# Exploring a nanobody interface with an acyl carrier protein

The target is an acyl carrier protein from Propionibacteriaceae, possibly one domain of a longer chain. The binding site is mostly helical and rich in acidic residues, with a few hydrophobic side chains, a tyrosine and a lysine among them. The binder is a 125-residue nanobody that meets this surface mainly through its CDR2 and CDR3 loops.

Target sequence: MASTEEIRVDLAEIVNDVAGVAAEDVQLDKSFVDDLGVDSLSMVEIIYACEDKFGVSIPDEDSKNLKTVGDAVAYIERAQA

Starting nanobody: QVQLVESGGGSVQAGGSLRLSCVASGDTDSIRAMGWFRQAPGKEREGVAALLTRSGRTYYADSVKGRFTVSLDNAKNTVYLQMNSLKPEDTALYYCAATTRYRGRYLLPERYDYWGQGTQVTVSA

Co-folded model of the target and the binder:
């Protein structure tokens, strides 16, 4: 069972690896698109990496609602519970 | 740190099938994605199929969709490529590759850190 901060740190590494965004910029209040500049292809790959890393399912209908880093972390927390 | 050994290559007639195997050893827990690539004489190495090792999400080149299946046996650290309905244009040296990072675009060779030596597949008309 990973903490909020553990999930955020792992997610930040994924975002850096996929989209080249500095890991320290990947904070809970940031929007993937508007703040971090993640494009749609990168967003898909980030979602896939999250499913693989965290052992969760993130169907398309749920992934469209993950606008901020915090949204994604909260989703992963709930999905791992 | 990661070693990859391919097997299962050979010669078949068009329409035939082969199954390639790739056994990973070493620091296999760090592997995030594995892929199959191929290179025909005079051509660039191209991605064929790939998967994410924990979720099993798969990626295929358009030229092989519906004919090839990539799969993983985690207990044996072995990735397979089942090749059905083989065509002469599938003739190539097939490579197994692995990466320890979630970089996306897993059919691109530059995403991969570790490579096997390759196994030859030859498809006769």
């Amino acid at each position: 069972m990973a903490s909020t901060e553990e999930i955020r740190v792992d997610l930040a590494e994924i975002v850096n690896d996929v989209a080249g965004v500095a890991a320290e910029d990947v904070q809970l209040d940031k929007s993937f698109v508007d703040d971090l500049g993640v494009d749609s292809l990168s967003m898909v790959e980030i979602i896939y990496a999250c499913e693989d890393k965290f052992g969760v399912s993130i169907p398309d209908e749920d992934s469209k609602n993950l606008k901020t880093v915090g949204d994604a972390v909260a989703y992963i927390e709930r999905a791992q519970a | 740190q990661v070693q990859l050994v391919e097997s299962g290559g050979g010669s078949v007639q068009a329409g035939g099938s082969l199954r390639l195997s790739c056994v990973a050893s070493g620091d296999t827990d760090s592997i995030r994605a594995m892929g199959w690539f191929r290179q025909a004489p005079g051509k660039e190495r191209e991605g064929v199929a790939a998967l994410l090792t924990r979720s099993g999400r798969t990626y295929y080149a358009d030229s092989v969709k519906g004919r090839f299946t990539v799969s993983l046996d985690n207990a044996k650290n072995t990735v397979y490529l089942q090749m059905n309905s083989l065509k002469p244009e599938d003739t190539a040296l097939y490579y197994c590759a692995a990466t320890t990072r979630y970089r996306g675009r897993y059919l691109l060779p530059e995403r991969y850190d570790y490579w096997g030596q390759g196994t030859q597949v030859t498809v006769s008309a």

Residues are numbered sequentially along each chain, without an antibody numbering scheme. Every structure here, and every gain, loss or lack of effect, is a computational estimate rather than a measurement. Each mutant is built from the best design so far and compared with it, and all changes are made in the nanobody.

## 1. Arg54 to Ser

Changing Arg54 to Ser in CDR2 greatly decreases predicted affinity. The arginine rests against the target's Asp52 and hydrogen bonds to it through the backbone, though it also lies near the positive target residue Lys53. Serine removes that possible repulsion, yet the mutant cannot be placed reliably on the target. The long side chain's contact with Asp52 may outweigh the awkward charge.

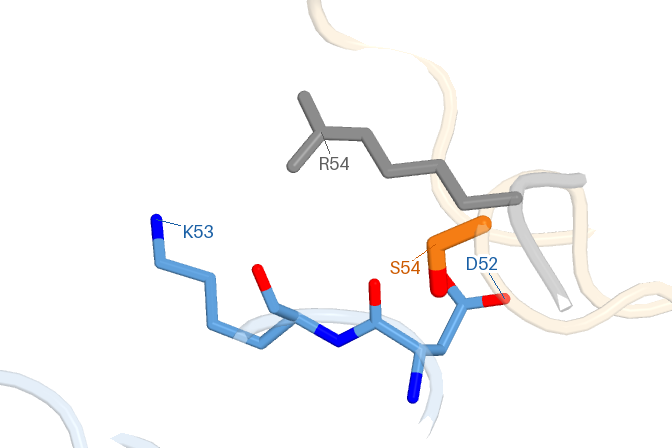
Arg54 to Ser, overlaid on the earlier pose near Asp52 and Lys53, with the old side chain gray, the new one orange and target residues blue. Here and below, any dashes link polar atoms that lie close in one sampled model; only those that persist from model to model count as bonds in the text.

## 2. Gly56 to Tyr and Tyr106 to Arg

This mutant combines Gly56 to Tyr in CDR2 with Tyr106 to Arg in CDR3, and it scores far below the starting design. The original residues only graze the target, at Asp52 and Glu45 respectively, and the mutant has no dependable binding geometry. Such light contacts do not explain the loss. Either change might disturb the shape of its loop.

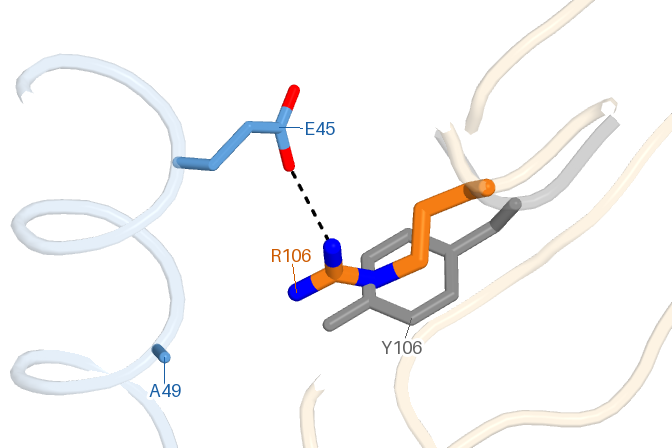
Tyr106 to Arg, with the target's Glu45 and Ala49.

## 3. Leu52 to Phe and Tyr59 to Glu

Together, Leu52 to Phe and Tyr59 to Glu in CDR2 are strongly disfavored by the calculation. Both original residues lean on the target's Tyr48. The leucine also contacts target Asp52, and the tyrosine hydrogen bonds to target Glu45. The mutant's placement is uncertain. Phenylalanine could crowd the site, or glutamate could repel Glu45, but the pair cannot tell us which.

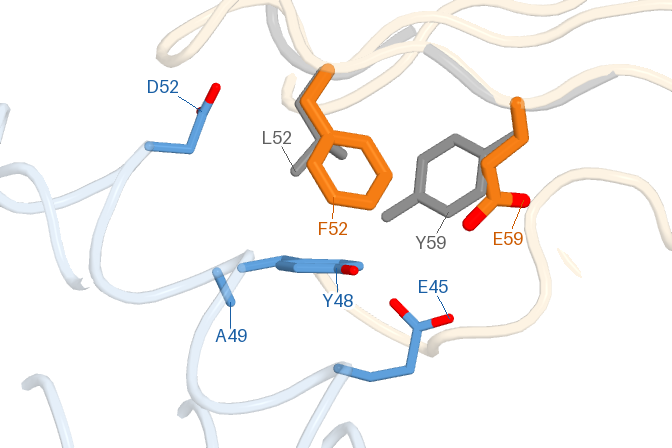
Leu52 to Phe and Tyr59 to Glu, overlaid on the earlier pose with target Glu45, Tyr48, Ala49 and Asp52.

## 4. Arg54 to Met and Arg57 to Met

Replacing both Arg54 and Arg57 with Met is predicted to destabilize the complex severely. Arg54 normally contacts the target's Asp52, while Arg57 lies against Tyr48 and forms a salt bridge with Glu51. No trustworthy arrangement emerges for the mutant. Methionine keeps much of arginine's length but lacks its charged, hydrogen-bonding tip, which this acidic surface may need at either position or both.

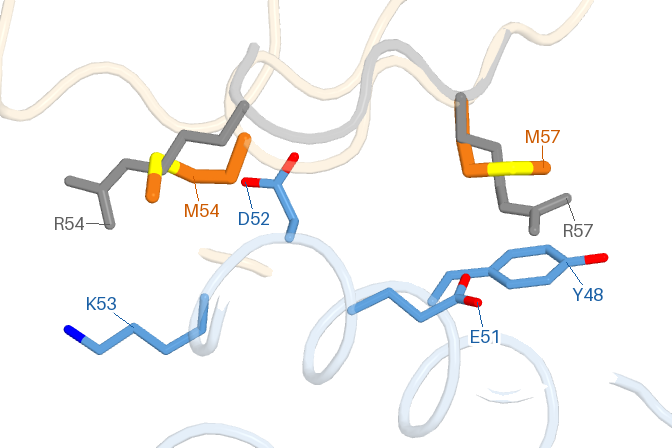
Arg54 to Met and Arg57 to Met, overlaid on the earlier pose with target Tyr48, Glu51, Asp52 and Lys53.

## 5. Leu52 to Lys

With Leu52 changed to Lys, predicted affinity decreases sharply. Leucine fits against the target's Tyr48 and Asp52, whereas the lysine mutant has no well-defined position on the target. A positive charge near an aspartate can look attractive, but this spot seems to call for a compact hydrophobic side chain.

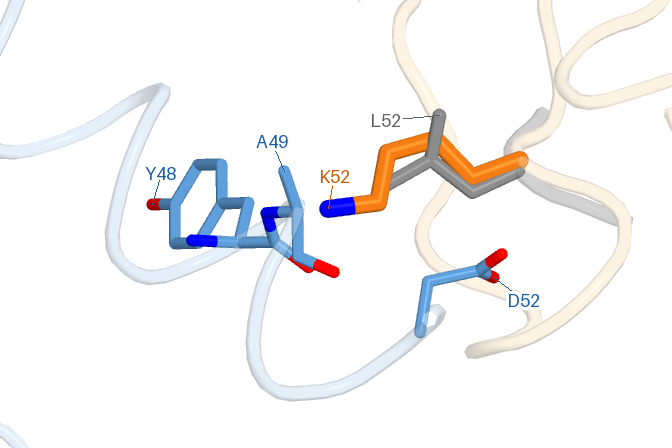
Leu52 to Lys, overlaid on the earlier pose with target Tyr48, Ala49 and Asp52.

## 6. Gly104 to Ala

The CDR3 change Gly104 to Ala scores far below the starting design. The glycine only brushes the target's Glu45, yet adding a methyl group leaves the modelled complex unreliable. That contact offers little explanation. Glycine may permit a backbone bend or a close approach that alanine cannot manage.

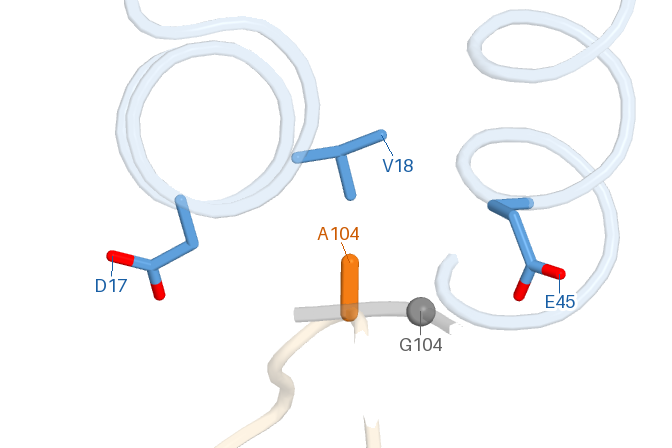
Gly104 to Ala, with the target's Asp17, Val18 and Glu45.

## 7. Tyr59 to Lys

The calculation strongly disfavors Tyr59 to Lys. Tyrosine supplies both a hydrogen bond to the target's Glu45 and a ring against its Tyr48. Lysine could in principle pair with the glutamate, but no convincing complex results. The combination of a flat ring and a well-placed hydroxyl probably matters more than charge here.

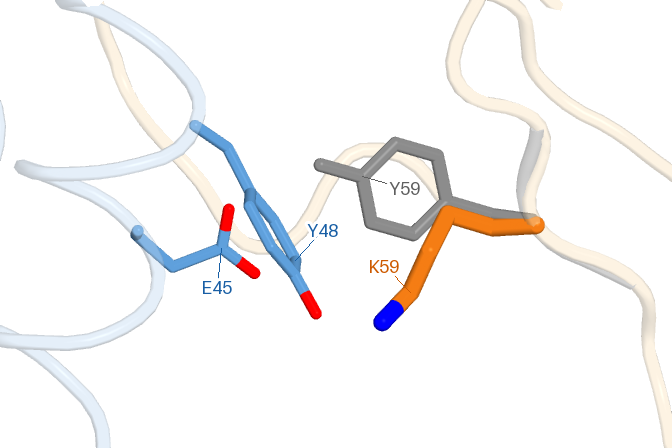
Tyr59 to Lys, overlaid on the earlier pose with target Glu45 and Tyr48.

## 8. Arg57 to Val and Tyr102 to Ser

Pairing Arg57 to Val with Tyr102 to Ser brings a large decrease in predicted affinity. Arg57 engages the target's Tyr48 and Glu51. Tyr102, in CDR3, nestles among target Ile14, Ala49, Asp52 and Lys53, hydrogen bonding to Asp52 and the Lys53 backbone. With both side chains shortened, the binding mode is unresolved, and either loss could be responsible.

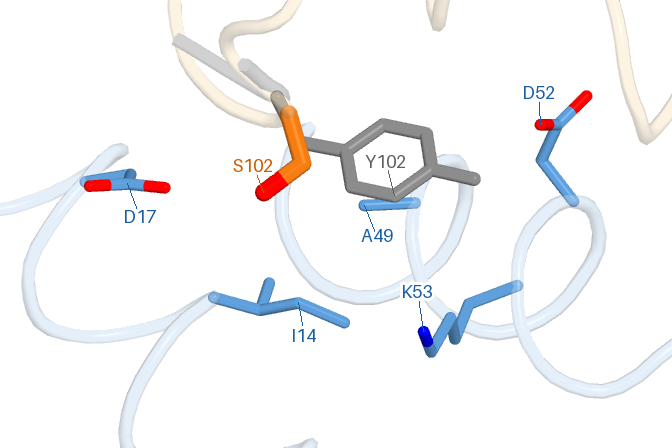
Tyr102 to Ser, overlaid on the earlier pose with target Ile14, Asp17, Ala49, Asp52 and Lys53.

## 9. Tyr102 to Leu

On its own, Tyr102 to Leu is predicted to destabilize the complex greatly. The mutant finds no reliable fit. Leucine is hydrophobic enough for the target's Ile14 and Ala49, but it is shorter than tyrosine and cannot make its side-chain hydrogen bonds around Asp52 and Lys53. Hydrophobicity alone appears insufficient.

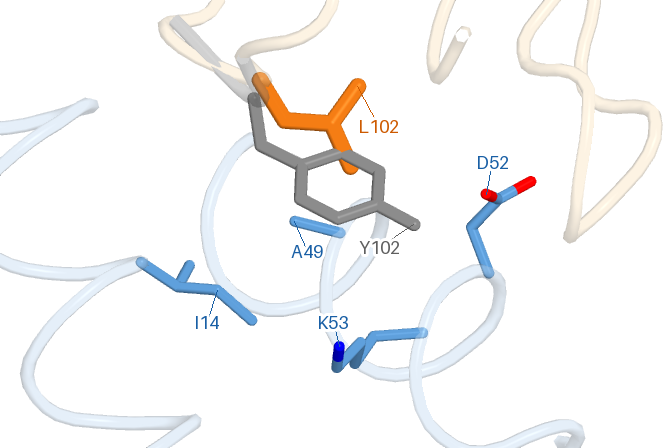
Tyr102 to Leu, overlaid on the earlier pose with target Ile14, Ala49, Asp52 and Lys53.

## 10. Arg57 to Ile

The mutant carrying Arg57 to Ile scores far below the starting design, which remains the best design so far. Isoleucine might cover part of the target's Tyr48, but it cannot form the salt bridge to Glu51, and the complex is not modelled with confidence. Arginine's long reach and guanidinium tip probably let it serve both partners at once.

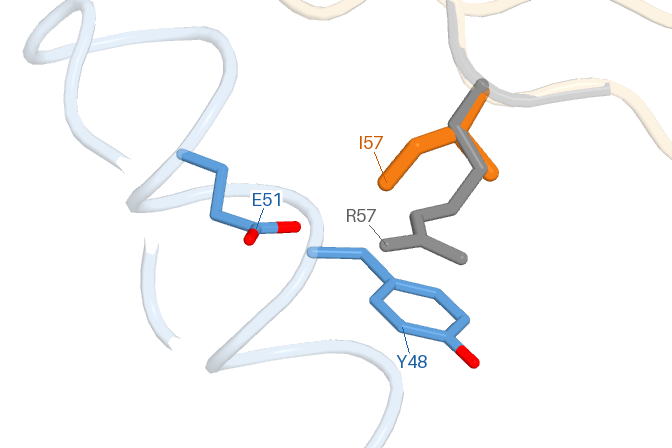
Arg57 to Ile, overlaid on the earlier pose with target Tyr48 and Glu51.

## 11. Arg32 to Lys and Thr53 to Arg

Combining Arg32 to Lys in CDR1 with Thr53 to Arg in CDR2 increases predicted affinity, and both changes are carried forward. Arg32 sits near the target's positive Lys53, whereas Lys32 loses that close approach and just grazes target Asp52. Binder position 53 touches Asp52 only lightly before and after. Elsewhere, the backbone of binder Arg105 gains a hydrogen bond to target Glu45.

Reduced repulsion, extra positive charge facing an acidic site, or a small shift in CDR3 could each contribute. Neither change is tested alone, so the credit belongs to the pair.

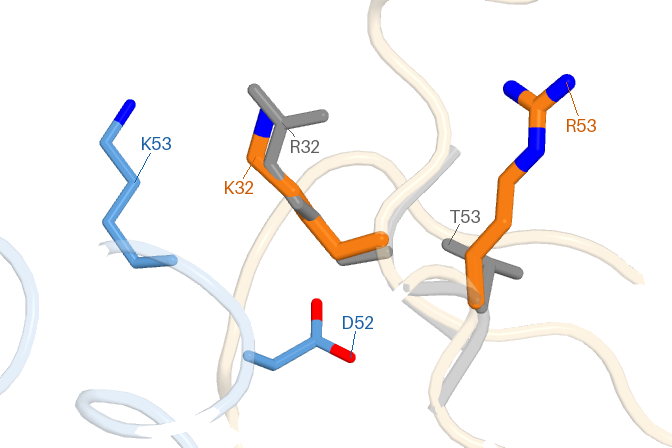
Arg32 to Lys and Thr53 to Arg, with the target's Asp52 and Lys53.

## 12. Glu110 to Asp

Glu110 to Asp in CDR3 is favored by the calculation, making this mutant the best design so far. Neither residue has a persistent contact with the target, although binder Tyr59 now rests against target Glu45. The shorter side chain may adjust the loops indirectly, but the contacts do not establish a cause.

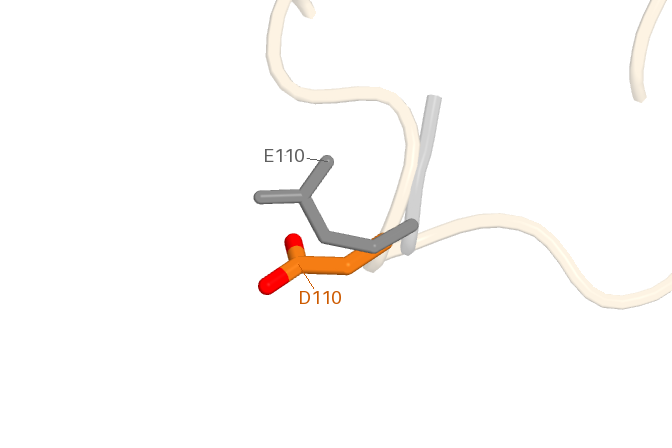
Glu110 to Asp, with no target residue close enough to be drawn.

## 13. Arg57 to Lys

Changing Arg57 to Lys sharply decreases predicted affinity. In the best design so far, the arginine lies against the target's Tyr48, hydrogen bonds to it and forms a salt bridge with Glu51. Lysine keeps the packing but loses both polar interactions. Since the charge is unchanged, the longer reach and broad hydrogen-bonding tip of arginine are the likely requirements.

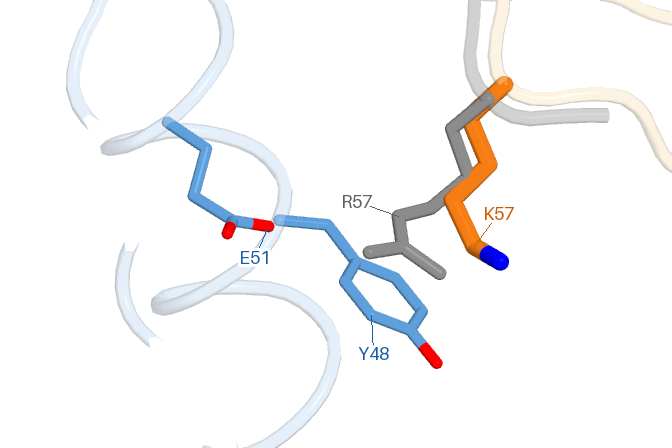
Arg57 to Lys, with the target's Tyr48 and Glu51.

## 14. Leu52 to Lys

Tried in the updated nanobody, Leu52 to Lys again scores far below its parent. Leucine still sits against the target's Tyr48 and Asp52, and lysine again leaves the binding geometry uncertain. The same result in both backgrounds supports the idea that this spot suits a snug, nonpolar side chain.

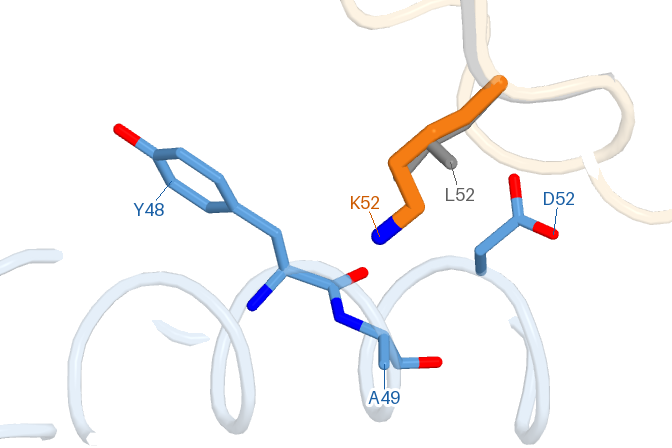
Leu52 to Lys, overlaid on the preceding design's pose with target Tyr48, Ala49 and Asp52.

## 15. Tyr59 to Gln and Arg103 to Gly

Tyr59 to Gln, together with Arg103 to Gly in CDR3, is strongly disfavored by the calculation. At this stage Tyr59 both hydrogen bonds to the target's Glu45 and leans on it, while Arg103 only skims target Asp17 and Val18. The mutant cannot be positioned reliably. Glutamine lacks the ring, and glycine removes a charge and may loosen the loop, but their effects cannot be separated.

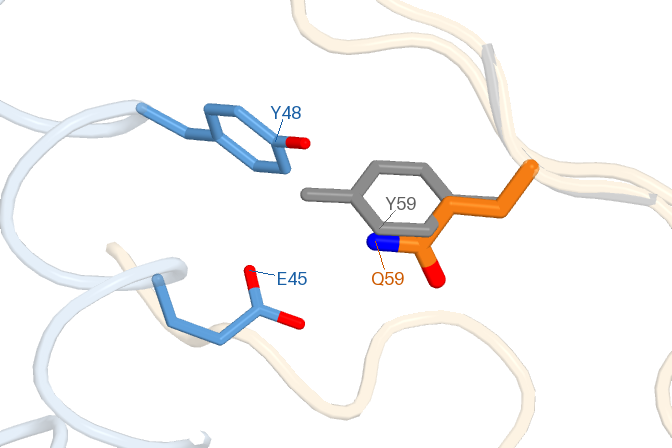
Tyr59 to Gln, overlaid on the earlier pose with target Glu45 and Tyr48.

## 16. Leu52 to Tyr and Arg57 to Asp

The combination of Leu52 to Tyr and Arg57 to Asp is predicted to destabilize the complex severely. Both original residues contact the target's Tyr48, and the mutant yields no credible placement. Tyrosine may be too bulky for leucine's space beside target Asp52. Aspartate, meanwhile, replaces the salt-bridge partner of target Glu51 with a short, negative side chain. Either could account for the result.

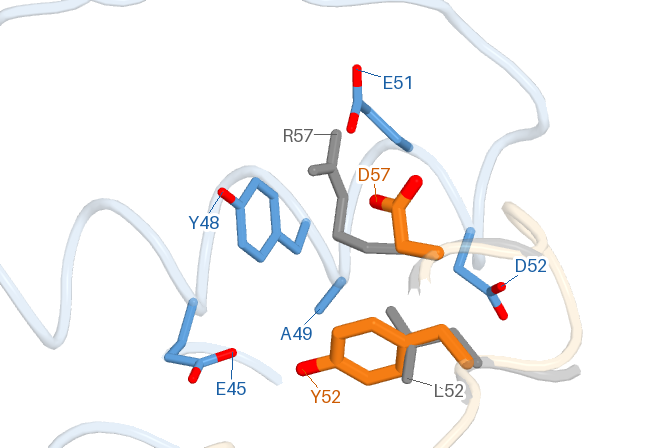
Leu52 to Tyr and Arg57 to Asp, overlaid on the earlier pose with target Glu45, Tyr48, Ala49, Glu51 and Asp52.

## 17. Arg105 to Tyr

With Arg105 changed to Tyr in CDR3, predicted affinity increases, and the change is kept. The arginine contributes only a backbone hydrogen bond to the target's Glu45. Tyrosine preserves that bond, settles against target Leu41 and Glu45, and hydrogen bonds to both the side chain and backbone of Ser42. Its ring and hydroxyl appear to suit this mixed hydrophobic and polar patch better than a positive charge does.

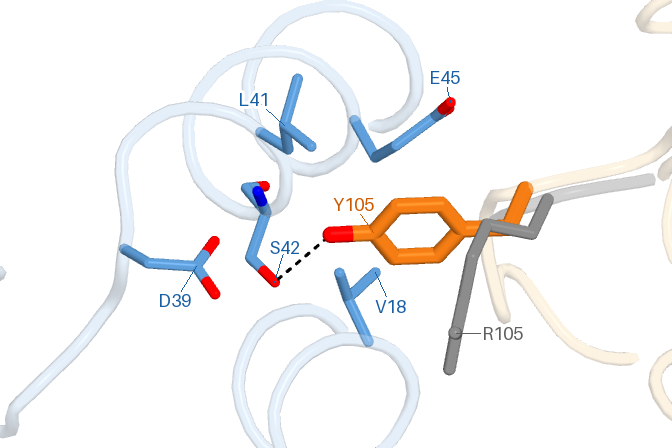
Arg105 to Tyr, with the target's Val18, Asp39, Leu41, Ser42 and Glu45.

## 18. Tyr102 to Phe

The Tyr102 to Phe mutant scores far below the best design so far. Phenylalanine stays against the target's Ala49, Asp52 and Lys53, but loses the Ile14 contact and the hydrogen bonds to Asp52 and the Lys53 backbone. Binder Arg54 gains a hydrogen bond to the backbone of target Asp52, which does not compensate. Only the hydroxyl is removed, so it probably anchors the ring in place.

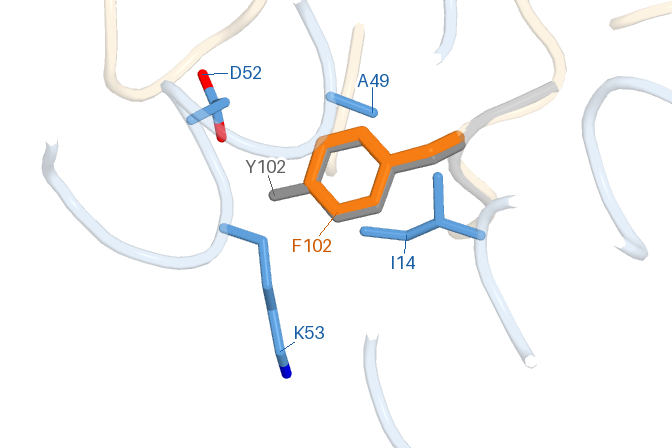
Tyr102 to Phe, with the target's Ile14, Ala49, Asp52 and Lys53.

## What the predictions favor at this site

The best design overall is mutant 17, which carries Arg32 to Lys, Thr53 to Arg, Arg105 to Tyr and Glu110 to Asp. It scores far above the starting nanobody, and its interface is modelled with confidence.

Final nanobody: QVQLVESGGGSVQAGGSLRLSCVASGDTDSIKAMGWFRQAPGKEREGVAALLRRSGRTYYADSVKGRFTVSLDNAKNTVYLQMNSLKPEDTALYYCAATTRYRGYYLLPDRYDYWGQGTQVTVSA

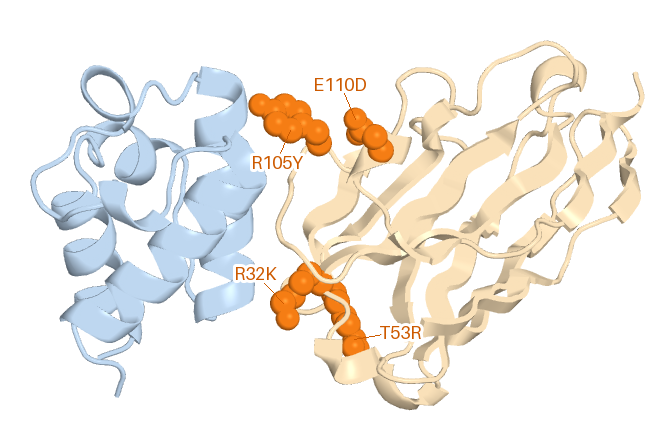
The final complex, with the target pale blue, the nanobody pale orange and side chains that differ from the start shown as orange spheres.

The predictions favor tyrosines where the target offers both a surface for a ring and partners for a hydroxyl. Binder Tyr102 sits among target Ile14, Ala49, Asp52 and Lys53, Tyr59 addresses Glu45 and Tyr48, and Tyr105 extends the interface to Leu41 and Ser42.

In CDR2, they favor a medium-sized hydrophobic residue, Leu52, against target Tyr48 and Asp52. Arginine is preferred at binder position 57, where it reaches Glu51, and at position 54, beside Asp52. Binder Ser55 also hydrogen bonds to Asp52, and Arg101 in CDR3 forms a salt bridge with target Asp17, though neither is varied here.

The calculations argue against removing the ring at binder position 59 or the hydroxyl at 102, and against enlarging Gly104. They also argue against adding positive charge simply because the target is acidic: lysine is strongly disfavored at binder positions 52, 57 and 59. In these models, charge helps most clearly when the side chain also has the shape and reach to meet its partner.